Scientist: The target is a bacterial CsbD-like domain-containing protein: MNWDQIEGKWKQFKGSAKEQWGKLTDDDLDRVEGNKDMLAGRIQEAYGVEKEEAHRQVDEWAAGRSDM

The starting antibody Fv, numbered sequentially along each chain, is: VH: QVQLVQSGAEVKKPGSSVKVSCKASGGSFSEYPIGWVRQAPGQGLEWVGSVFPLLDTTNYARKFQGRVTITADKSSNIAYMELTSLRFEDTAVYYCARRDYIFPAPDSRGPVTVKDVWGQGTTVTVSS VL: QSALTQPPSASGSPGQSVTISCTGTYNDIGSNNFVSWYQQHAGKVPKLMIFEVSRRPSGVPDRFSGSKSGNTASLTVSGLQAEDEADYYCSSYNSTENTRVFGGGTKLTVL

In silico complex, binder last:
Amino acid sequence: MNWDQIEGKWKQFKGSAKEQWGKLTDDDLDRVEGNKDMLAGRIQEAYGVEKEEAHRQVDEWAAGRSDM
Amino acid sequence: QVQLVQSGAEVKKPGSSVKVSCKASGGSFSEYPIGWVRQAPGQGLEWVGSVFPLLDTTNYARKFQGRVTITADKSSNIAYMELTSLRFEDTAVYYCARRDYIFPAPDSRGPVTVKDVWGQGTTVTVSS
Amino acid sequence: QSALTQPPSASGSPGQSVTISCTGTYNDIGSNNFVSWYQQHAGKVPKLMIFEVSRRPSGVPDRFSGSKSGNTASLTVSGLQAEDEADYYCSSYNSTENTRVFGGGTKLTVL
């Protein structure tokens, strides 16, 4: 799944993201509004991981939504 | 982890329809697409189509366009595949399947892996 | 709809290596990294051996490896064992049609 599809359906994906990144608050996820860089930034801040690692996690999570 | 249990075997006449069910349990139903794959006796695997329950979107193989409908019922955690205007060539085992992605803890830097979950198969026999 | 092209059969002796090819179009294989390989023993459901071209699910031995070059993906089975005798299918996502396709299958015989 590409990120444009995730952004357009962020209301449906928020629960999945919260389950994946449990340290993110509901307010964090609301403010993300499907923005990829915002999500990666919250992950980086909450988990103390490097920017590149946060983006890698977001990319793999998105890829997992489209592959059967 | 999710498990997929399919409806029982069906014997149908040419020109009729079949609706196969696939119940998901033990995991999140909506999280990943559910695909349908068939295998005729002695033949290879053939992709029929898929549904993504979270988005309620479907994709069908061109061969089945116009004859197949795949749906998902999120309230019951059941996906369905309905194939109409059955022909002798539609005799096959029909599988539902899902690929679950397994993520390590976000601060562990561990690798992502996957698990394919396949239903047991539903034999559909088209016979006059 | 076009299937991915695989040789119908392959064989090797115990301990040897065998490579199975899977050829598609640019849109089937060359443009993305969503190639998977499945092993199917007679009467069993398919088992995922390789995903994303070269990655192994947990529990799949490292003697199974995958790669691609251009529009051709390859599965290599090294150190052949009798239990490797099965049908092998490649699969990929077609980004132009938003569909998945399988190869025709390869029957691997261990001599």
């Amino acid at each position: 799944m590409n990120w444009d599809q995730i952004e357009g359906k962020w209301k449906q994906f928020k629960g999945s993201a919260k389950e994946q990144w449990g340290k993110l608050t509901d307010d964090d996820l609301d403010r993300v509004e499907g923005n990829k860089d915002m999500l990666a930034g919250r992950i980086q801040e909450a988990y103390g991981v490097e920017k590149e690692e946060a983006h890698r996690q977001v990319d793999e999570w998105a890829a997992g939504r489209s592959d059967m | 982890q999710v498990q997929l249990v399919q409806s029982g075997a069906e014997v149908k006449k040419p020109g009729s329809s079949v609706k196969v069910s696939c119940k998901a349990s033990g995991g999140s139903f909506s999280e990943y697409p559910i695909g349908w794959v068939r295998q005729a006796p002695g033949q290879g695997l053939e992709w029929v189509g898929s549904v993504f329950p979270l988005l309620d979107t479907t994709n069908y193989a061109r061969k089945f366009q116009g004859r197949v409908t795949i749906t998902a019922d999120k309230s019951s955690n059941i996906a369905y595949m309905e194939l109409t205007s059955l022909r002798f060539e539609d005799t096959a085992v029909y599988y539902c399947a899902r690929r679950d992605y397994i993520f390590p803890a976000p601060d562990s830097r561990g690798p992502v892996t996957v698990k394919d979950v396949w239903g047991q198969g539903t034999t559909v026999t088209v016979s006059s | 709809q076009s299937a991915l092209t695989q040789p119908p059969s392959a064989s090797g002796s115990p301990g040897q290596s065998v490579t199975i090819s899977c050829t598609g179009t640019y849109n089937d294989i060359g443009s993305n990294n969503f190639v998977s390989w499945y092993q199917q023993h007679a009467g069993k459901v398919p088992k995922l051996m390789i995903f994303e071209v070269s990655r192994r699910p947990s529990g799949v031995p490292d003697r199974f490896s995958g790669s691609k070059s251009g529009n051709t993906a390859s599965l290599t089975v090294s150190g052949l064992q009798a239990e490797d005798e099965a049908d092998y299918y490649c699969s990929s996502y077609n980004s132009t049609e938003n569909t998945r396709v399988f190869g025709g299958g390869t029957k691997l015989t261990v001599l």

All structures and effects here are computed predictions, with no experimental confirmation.

What do heavy-chain Phe52Glu and Leu54His do in the first round?

Colleague: Predicted binding is weaker. Both CDR-H2 residues originally cover the target's Phe13, with Phe52 also against Met1 and Arg65, and Leu54 against Gln12. The variant has no reliable placement, perhaps because polar replacements suit that oily patch poorly.

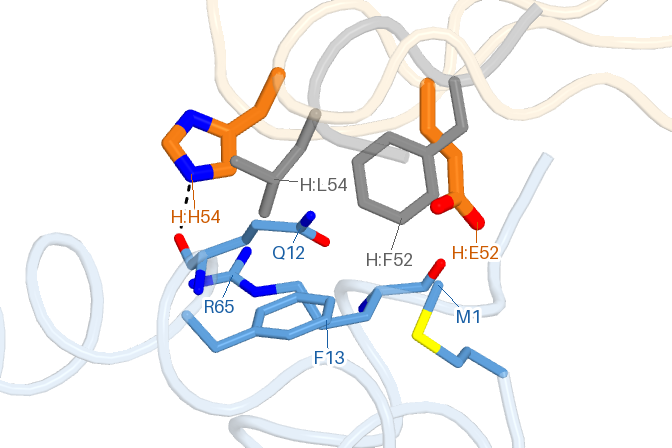
Heavy-chain Phe52Glu and Leu54His near target Met1, Gln12, Phe13 and Arg65, with old side chains gray, new ones orange and target residues blue. Only one of the repeated predictions is pictured each time, with dashes for its possible hydrogen bonds; a bond that most other predictions lack is treated as absent in the text.

Scientist: What about heavy-chain Pro33Val with Arg98Trp?

Colleague: That design is less likely to bind, by the model. Position 33 in CDR-H1 shifts from the target's Arg65 to Ser66 and Met68, while position 98 only grazes Met68 either way. Heavy-chain Glu31 and Tyr32 lose hydrogen bonds to target Ser16 and Arg65, so proline may help hold this loop in shape.

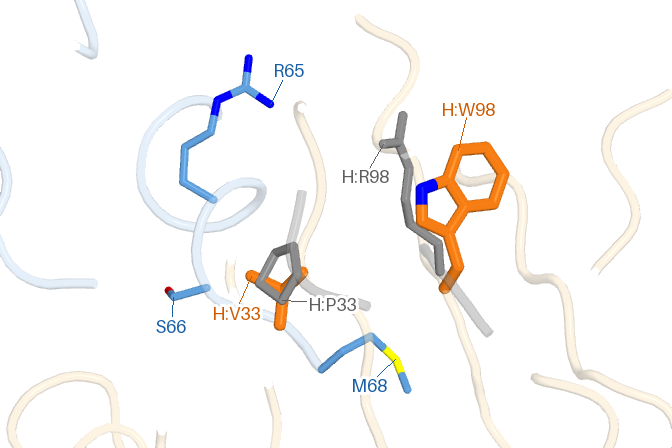
Heavy-chain Pro33Val and Arg98Trp near target Arg65, Ser66 and Met68.

Scientist: And heavy-chain Glu31Ala plus Gly110Tyr?

Colleague: Predicted binding is much weaker. Alanine cannot reproduce Glu31's hydrogen bond to target Ser16 or its salt bridge with Arg65. Tyrosine adds bulk where CDR-H3 just brushes target Arg56. With no dependable pose, either could be responsible.

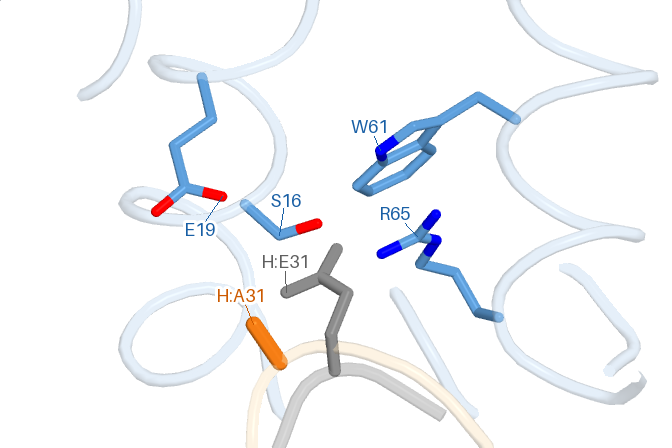
Heavy-chain Glu31Ala near target Ser16, Glu19, Trp61 and Arg65.

Scientist: How do heavy-chain Leu55Ile and Phe103Trp fare?

Colleague: The model makes this design more likely to bind, and it becomes the current lead. Ile55 keeps leucine's contacts with target Met1, Lys9 and Phe13 and adds Gln12. In CDR-H3, Trp103 still lies against target Gln20, Glu60 and Trp61, and gains a hydrogen bond to Gln20, which phenylalanine's ring cannot make. Both may contribute.

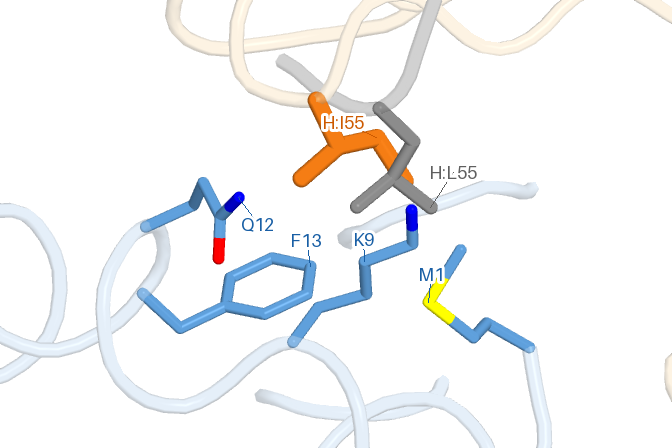
Heavy-chain Leu55Ile near target Met1, Lys9, Gln12 and Phe13.

Scientist: What follows from heavy-chain Asp107Ile and light-chain Ser95Gly?

Colleague: Predicted binding is weaker than for the current lead. Position 107 trades the target's Tyr47 for Gln20, Trp21 and Gln57, while neighboring heavy-chain Pro106 lets go of Trp21, Tyr47 and Gln57. In CDR-L3, Gly95 loses serine's contact with target Met1 and its backbone hydrogen bond with Asn2, possibly because glycine loosens the loop.

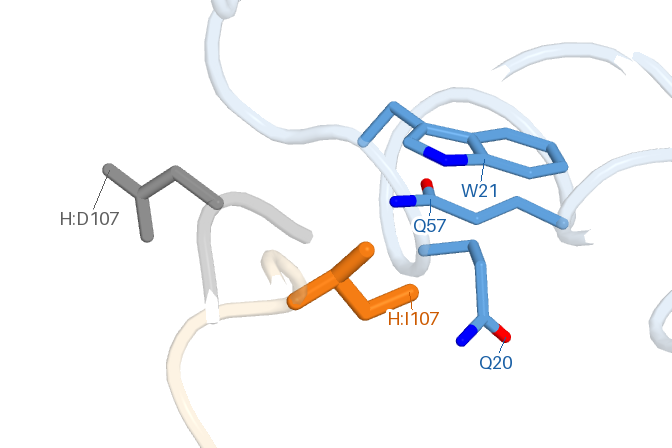
Heavy-chain Asp107Ile near target Gln20, Trp21 and Gln57, with the old binder overlaid on the new pose.

Scientist: Suppose the heavy chain takes Pro33Ala and Ala97Leu.

Colleague: By the model, it is less likely to bind. Both positions go from skimming the target's Met68 to resting against it, and light-chain Phe34 picks up target Asp67. These gains don't explain the decline, though losing proline's rigidity might.

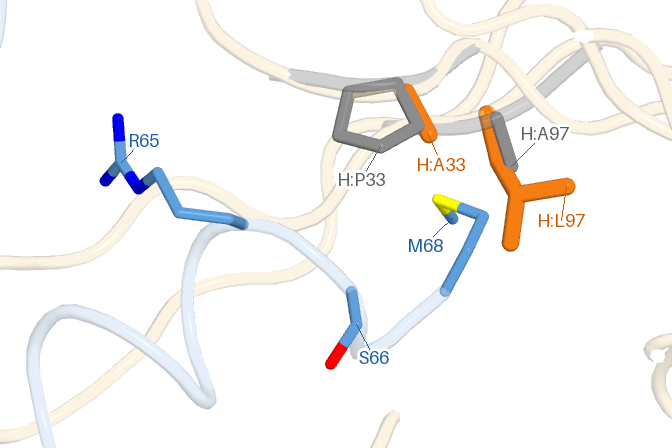
Heavy-chain Pro33Ala and Ala97Leu near target Arg65, Ser66 and Met68.

Scientist: What happens with heavy-chain Ile55Ser and Arg99Glu?

Colleague: Predicted binding becomes far weaker, and no convincing pose emerges. Serine is probably too small and polar to replace isoleucine against target Met1, Lys9, Gln12 and Phe13. Glu99 also puts a negative charge where arginine forms a salt bridge with target Asp67, which could cause repulsion.

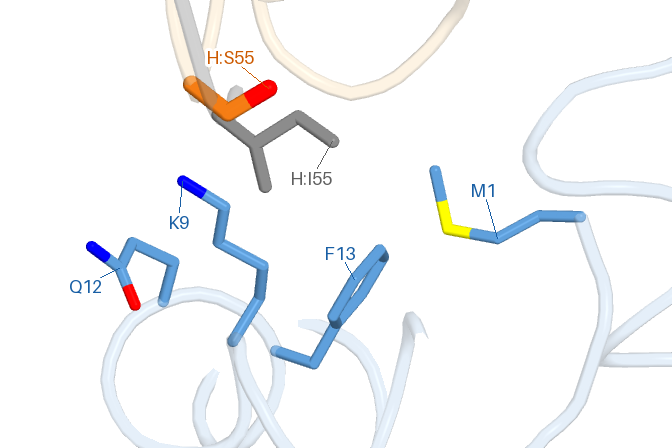
Heavy-chain Ile55Ser near target Met1, Lys9, Gln12 and Phe13, with the variant overlaid on the earlier pose.

Scientist: And a round with heavy-chain Pro33Asn and Asp107Glu?

Colleague: It gives weaker predicted binding. Asn33 meets target Ser66 and hydrogen-bonds to the Met68 backbone, and Glu107 keeps aspartate's contact with Tyr47. However, heavy-chain Glu31 loses its bonds to target Ser16 and Arg65, and heavy-chain Tyr32 comes off Arg65. As with valine, replacing the proline may unsettle CDR-H1.

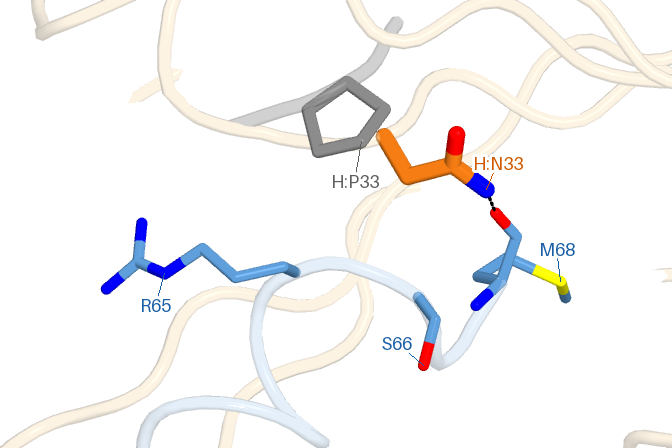
Heavy-chain Pro33Asn near target Arg65, Ser66 and Met68.

Scientist: How about heavy-chain Ile55Met with light-chain Phe34Ile?

Colleague: The pair is much less likely to bind, by the model. Met55 retains target Met1, Lys9 and Phe13 and adds a backbone hydrogen bond to Lys9, but drops Gln12. In CDR-L1, the ring against target Ala63 gives way to an isoleucine that hardly reaches Asp67. Shape may matter here, since both replacements remain hydrophobic.

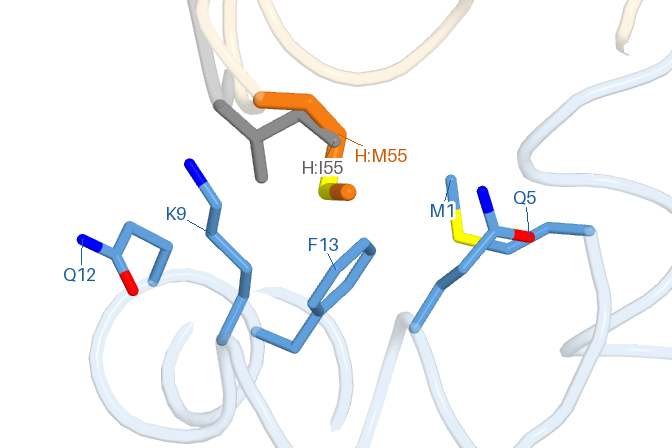
Heavy-chain Ile55Met near target Met1, Gln5, Lys9, Gln12 and Phe13.

Scientist: Where do heavy-chain Pro33His and Val112Thr take us?

Colleague: To much weaker predicted binding. Histidine brings a bulky ring where proline lightly touches target Arg65 and Met68, and threonine adds a hydroxyl where valine sits against Glu60. Crowding at 33 is plausible, but the complex is too uncertain to tell.

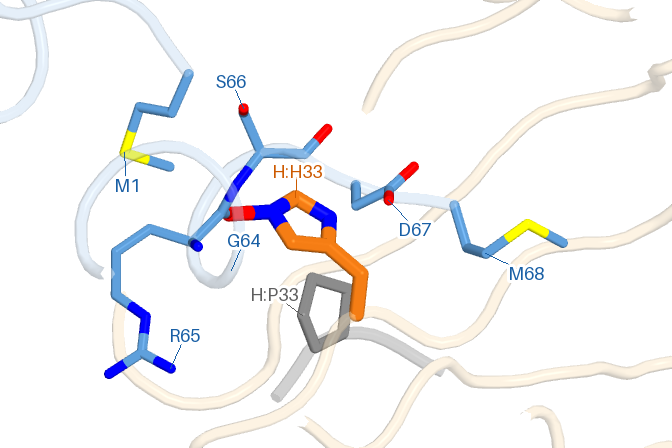
Heavy-chain Pro33His beside target Met1 and the stretch from Gly64 to Met68.

Scientist: What do heavy-chain Arg109Lys and Val112Ala do?

Colleague: Predicted binding is stronger, making this the current lead. Neither residue at 109 has a lasting target contact. Ala112 stays against target Glu60 and adds a backbone hydrogen bond to it, perhaps because a smaller side chain allows a closer approach.

The contacts at the target's C-terminal tail also rearrange. Its Asp67 leaves heavy-chain Arg99 and Tyr101 for Pro33 and a hydrogen bond with Ser50, while its Met68 backbone bonds to heavy-chain Trp47. Neither substitution can be credited alone.

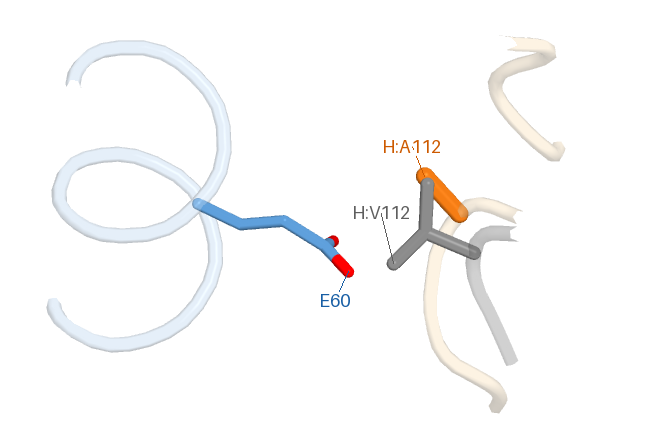
Heavy-chain Val112Ala beside target Glu60.

Scientist: What is the effect of heavy-chain Ser50Val and Leu54Glu?

Colleague: The model finds the design far less likely to bind and cannot place it reliably. Valine lacks the hydroxyl that Ser50 offers target Asp67, and glutamate replaces leucine's nonpolar contact with Phe13 with a charge. Both look like chemical mismatches.

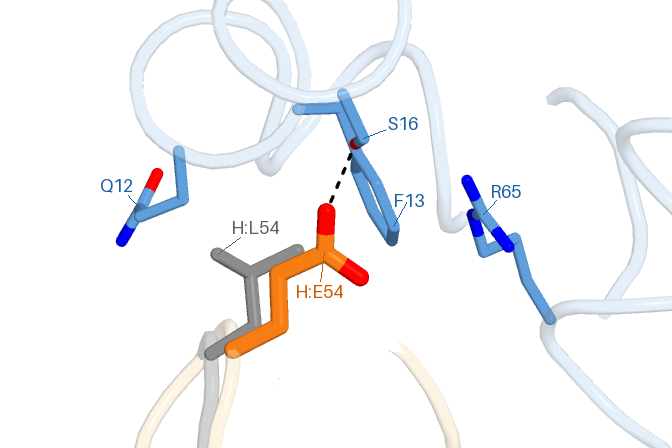
Heavy-chain Leu54Glu near target Gln12, Phe13, Ser16 and Arg65.

Scientist: And heavy-chain Phe52Trp alongside light-chain Tyr93Gly?

Colleague: Predicted binding is a great deal weaker. Trp52 keeps phenylalanine's contacts with target Met1, Phe13 and Arg65. Gly93 gives up tyrosine's packing against target Ser66 and Asp67 and its hydrogen bonds to the Met1 and Asp67 backbones. Light-chain Asn98 also releases Met1. That points toward the missing tyrosine without clearing tryptophan.

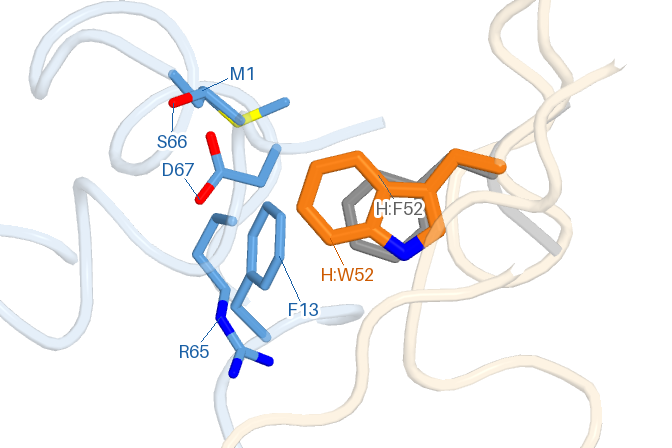
Heavy-chain Phe52Trp near target Met1, Phe13, Arg65, Ser66 and Asp67.

Scientist: What about heavy-chain Asp107Glu with Asp116Ser?

Colleague: Predicted binding is about the same, so the current lead stays. The longer Glu107 turns glancing contacts into a salt bridge with target Lys23 and packing against Tyr47. Ser116 loses aspartate's contact with target Met68, and light-chain Tyr93 loosens from Met1 and Asp67. Gains and losses may cancel.

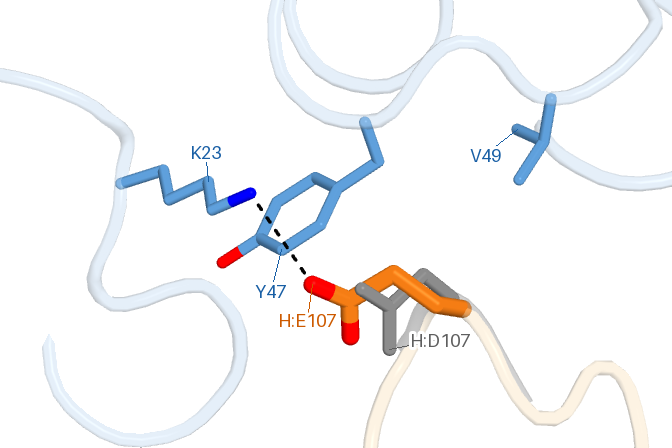
Heavy-chain Asp107Glu near target Lys23, Tyr47 and Val49.

Scientist: How does a round with heavy-chain Phe52Tyr and Asp107Phe go?

Colleague: This design is more likely to bind, by the model, and takes over as the current lead. Tyr52 gives up target Met1 but keeps Phe13 and Arg65, adding a hydrogen bond to Arg65. Where aspartate made only faint contact, Phe107 lies against target Gln20, Trp21 and Gln57, with a backbone hydrogen bond to Arg56.

Heavy-chain Ser108 gains target Glu53, while heavy-chain Pro106 loses its contacts. Ile107 reached the same patch in a design predicted to be weaker, so the ring, the accompanying substitutions or both may make the difference.

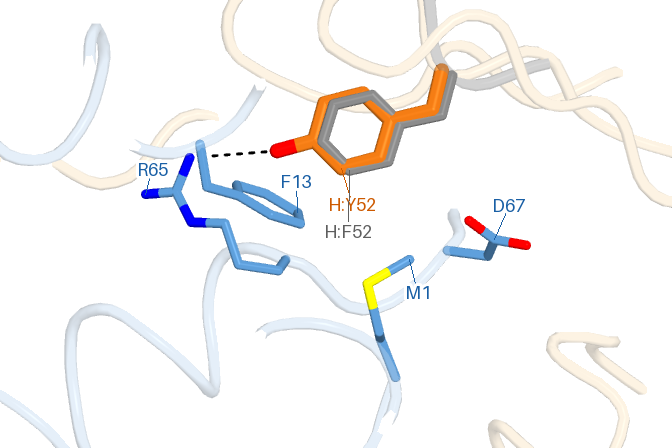
Heavy-chain Phe52Tyr near target Met1, Phe13, Arg65 and Asp67.

Scientist: What comes of heavy-chain Tyr101Phe and Gly110Ser?

Colleague: Much weaker predicted binding. Phe101 rests on target Gly64 as tyrosine does, while Ser110 loses glycine's slight contact with Arg56 and Glu60. Elsewhere, heavy-chain Phe107 comes off target Gln20 and Trp21, and heavy-chain Tyr52 loses its hydrogen bond to Arg65. Glycine may permit a CDR-H3 shape that larger residues resist, though the missing hydroxyl at 101 could also matter.

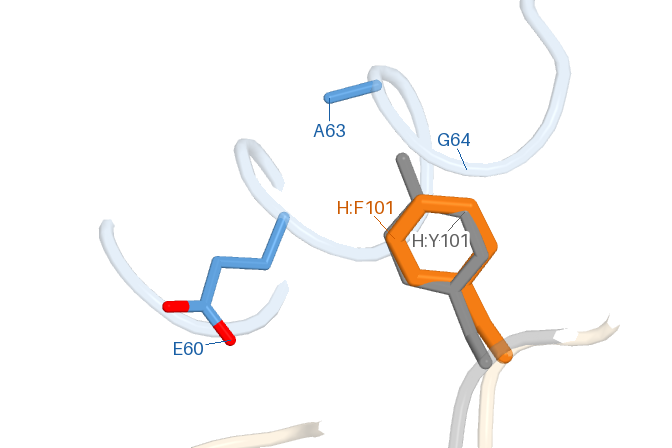
Heavy-chain Tyr101Phe near target Glu60, Ala63 and Gly64.

Scientist: And heavy-chain Ser50Lys plus Tyr52Gln?

Colleague: By the model, that is far less likely to bind. Lys50 bonds to the target's Ser66 backbone instead of Asp67, and Gln52 bonds to the Arg65 backbone but no longer covers Phe13. Target Asp67 regains its salt bridge with heavy-chain Arg99 while leaving heavy-chain Pro33 and Asn59. The new polar contacts apparently cannot make up for the lost ring and the rearranged tail.

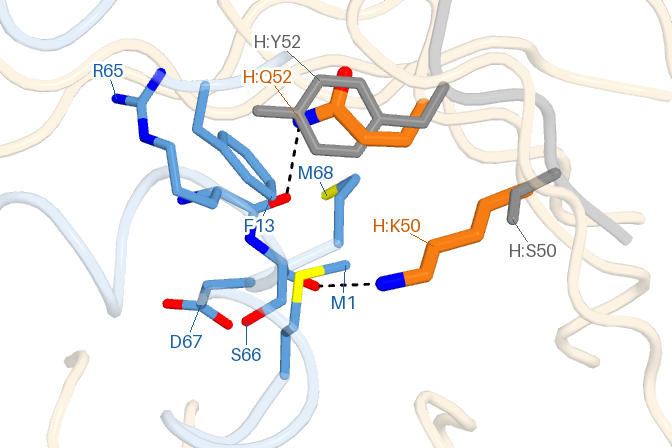
Heavy-chain Tyr52Gln and Ser50Lys near target Met1, Phe13 and Arg65 through Met68.

Scientist: What do light-chain Tyr93Lys and Asn98Gly do?

Colleague: They leave predicted binding far weaker. Tyr93 nestles against target Met1, Ser66 and Asp67 and hydrogen-bonds to the Met1 backbone, whereas lysine merely brushes them. Position 98 makes little contact before or after. A flexible charged side chain seems a poor stand-in for the ring, even near an aspartate.

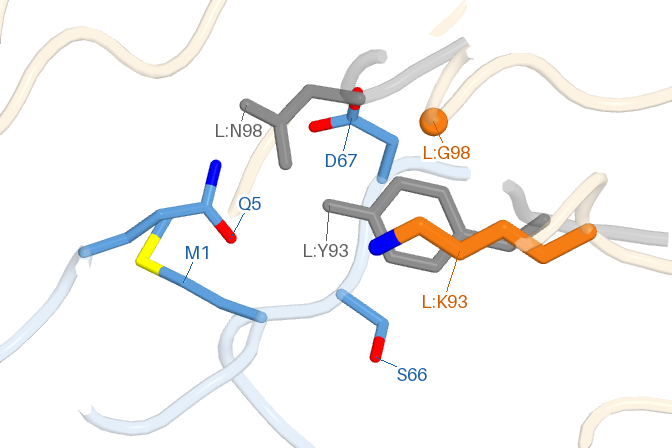
Light-chain Tyr93Lys and Asn98Gly near target Met1, Gln5, Ser66 and Asp67.

Scientist: Which design is best overall?

Colleague: The one carrying heavy-chain Phe52Tyr, Leu55Ile, Phe103Trp, Asp107Phe, Arg109Lys and Val112Ala, with the light chain unchanged. Its modelled interface is confident, and its predicted binding is far stronger than the starting design's: VH: QVQLVQSGAEVKKPGSSVKVSCKASGGSFSEYPIGWVRQAPGQGLEWVGSVYPLIDTTNYARKFQGRVTITADKSSNIAYMELTSLRFEDTAVYYCARRDYIWPAPFSKGPATVKDVWGQGTTVTVSS VL: QSALTQPPSASGSPGQSVTISCTGTYNDIGSNNFVSWYQQHAGKVPKLMIFEVSRRPSGVPDRFSGSKSGNTASLTVSGLQAEDEADYYCSSYNSTENTRVFGGGTKLTVL

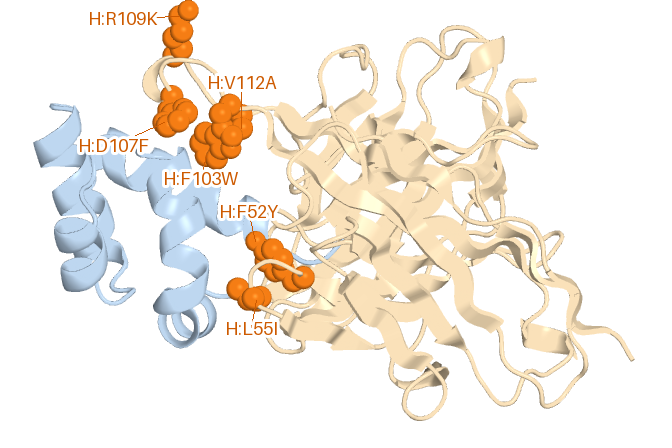
The whole final complex, with the target pale blue, the binder pale orange and side chains that differ from the start as orange spheres.

Scientist: So what does this target want from a binder?

Colleague: The predictions favor nonpolar cover for the target's Phe13, from an aromatic ring at heavy-chain 52, leucine at 54 and isoleucine at 55. They also favor aromatics at heavy-chain 103 and 107, against target Gln20, Trp21, Gln57 and Trp61, with small residues at 110 and 112.

Polar partners go with the charged residues: heavy-chain Glu31 and Tyr52 for target Arg65, heavy-chain Ser50 and Asn59 for Asp67, and light-chain Arg55 for Glu60. Light-chain Tyr93 bridges the target's two ends.

The predictions disfavor replacing heavy-chain Pro33 or Gly110, putting charged or small polar residues against target Phe13, and removing the rings at light-chain 34 and 93. Since substitutions come in pairs, each preference is an inference, and added contacts alone do not ensure stronger predicted binding.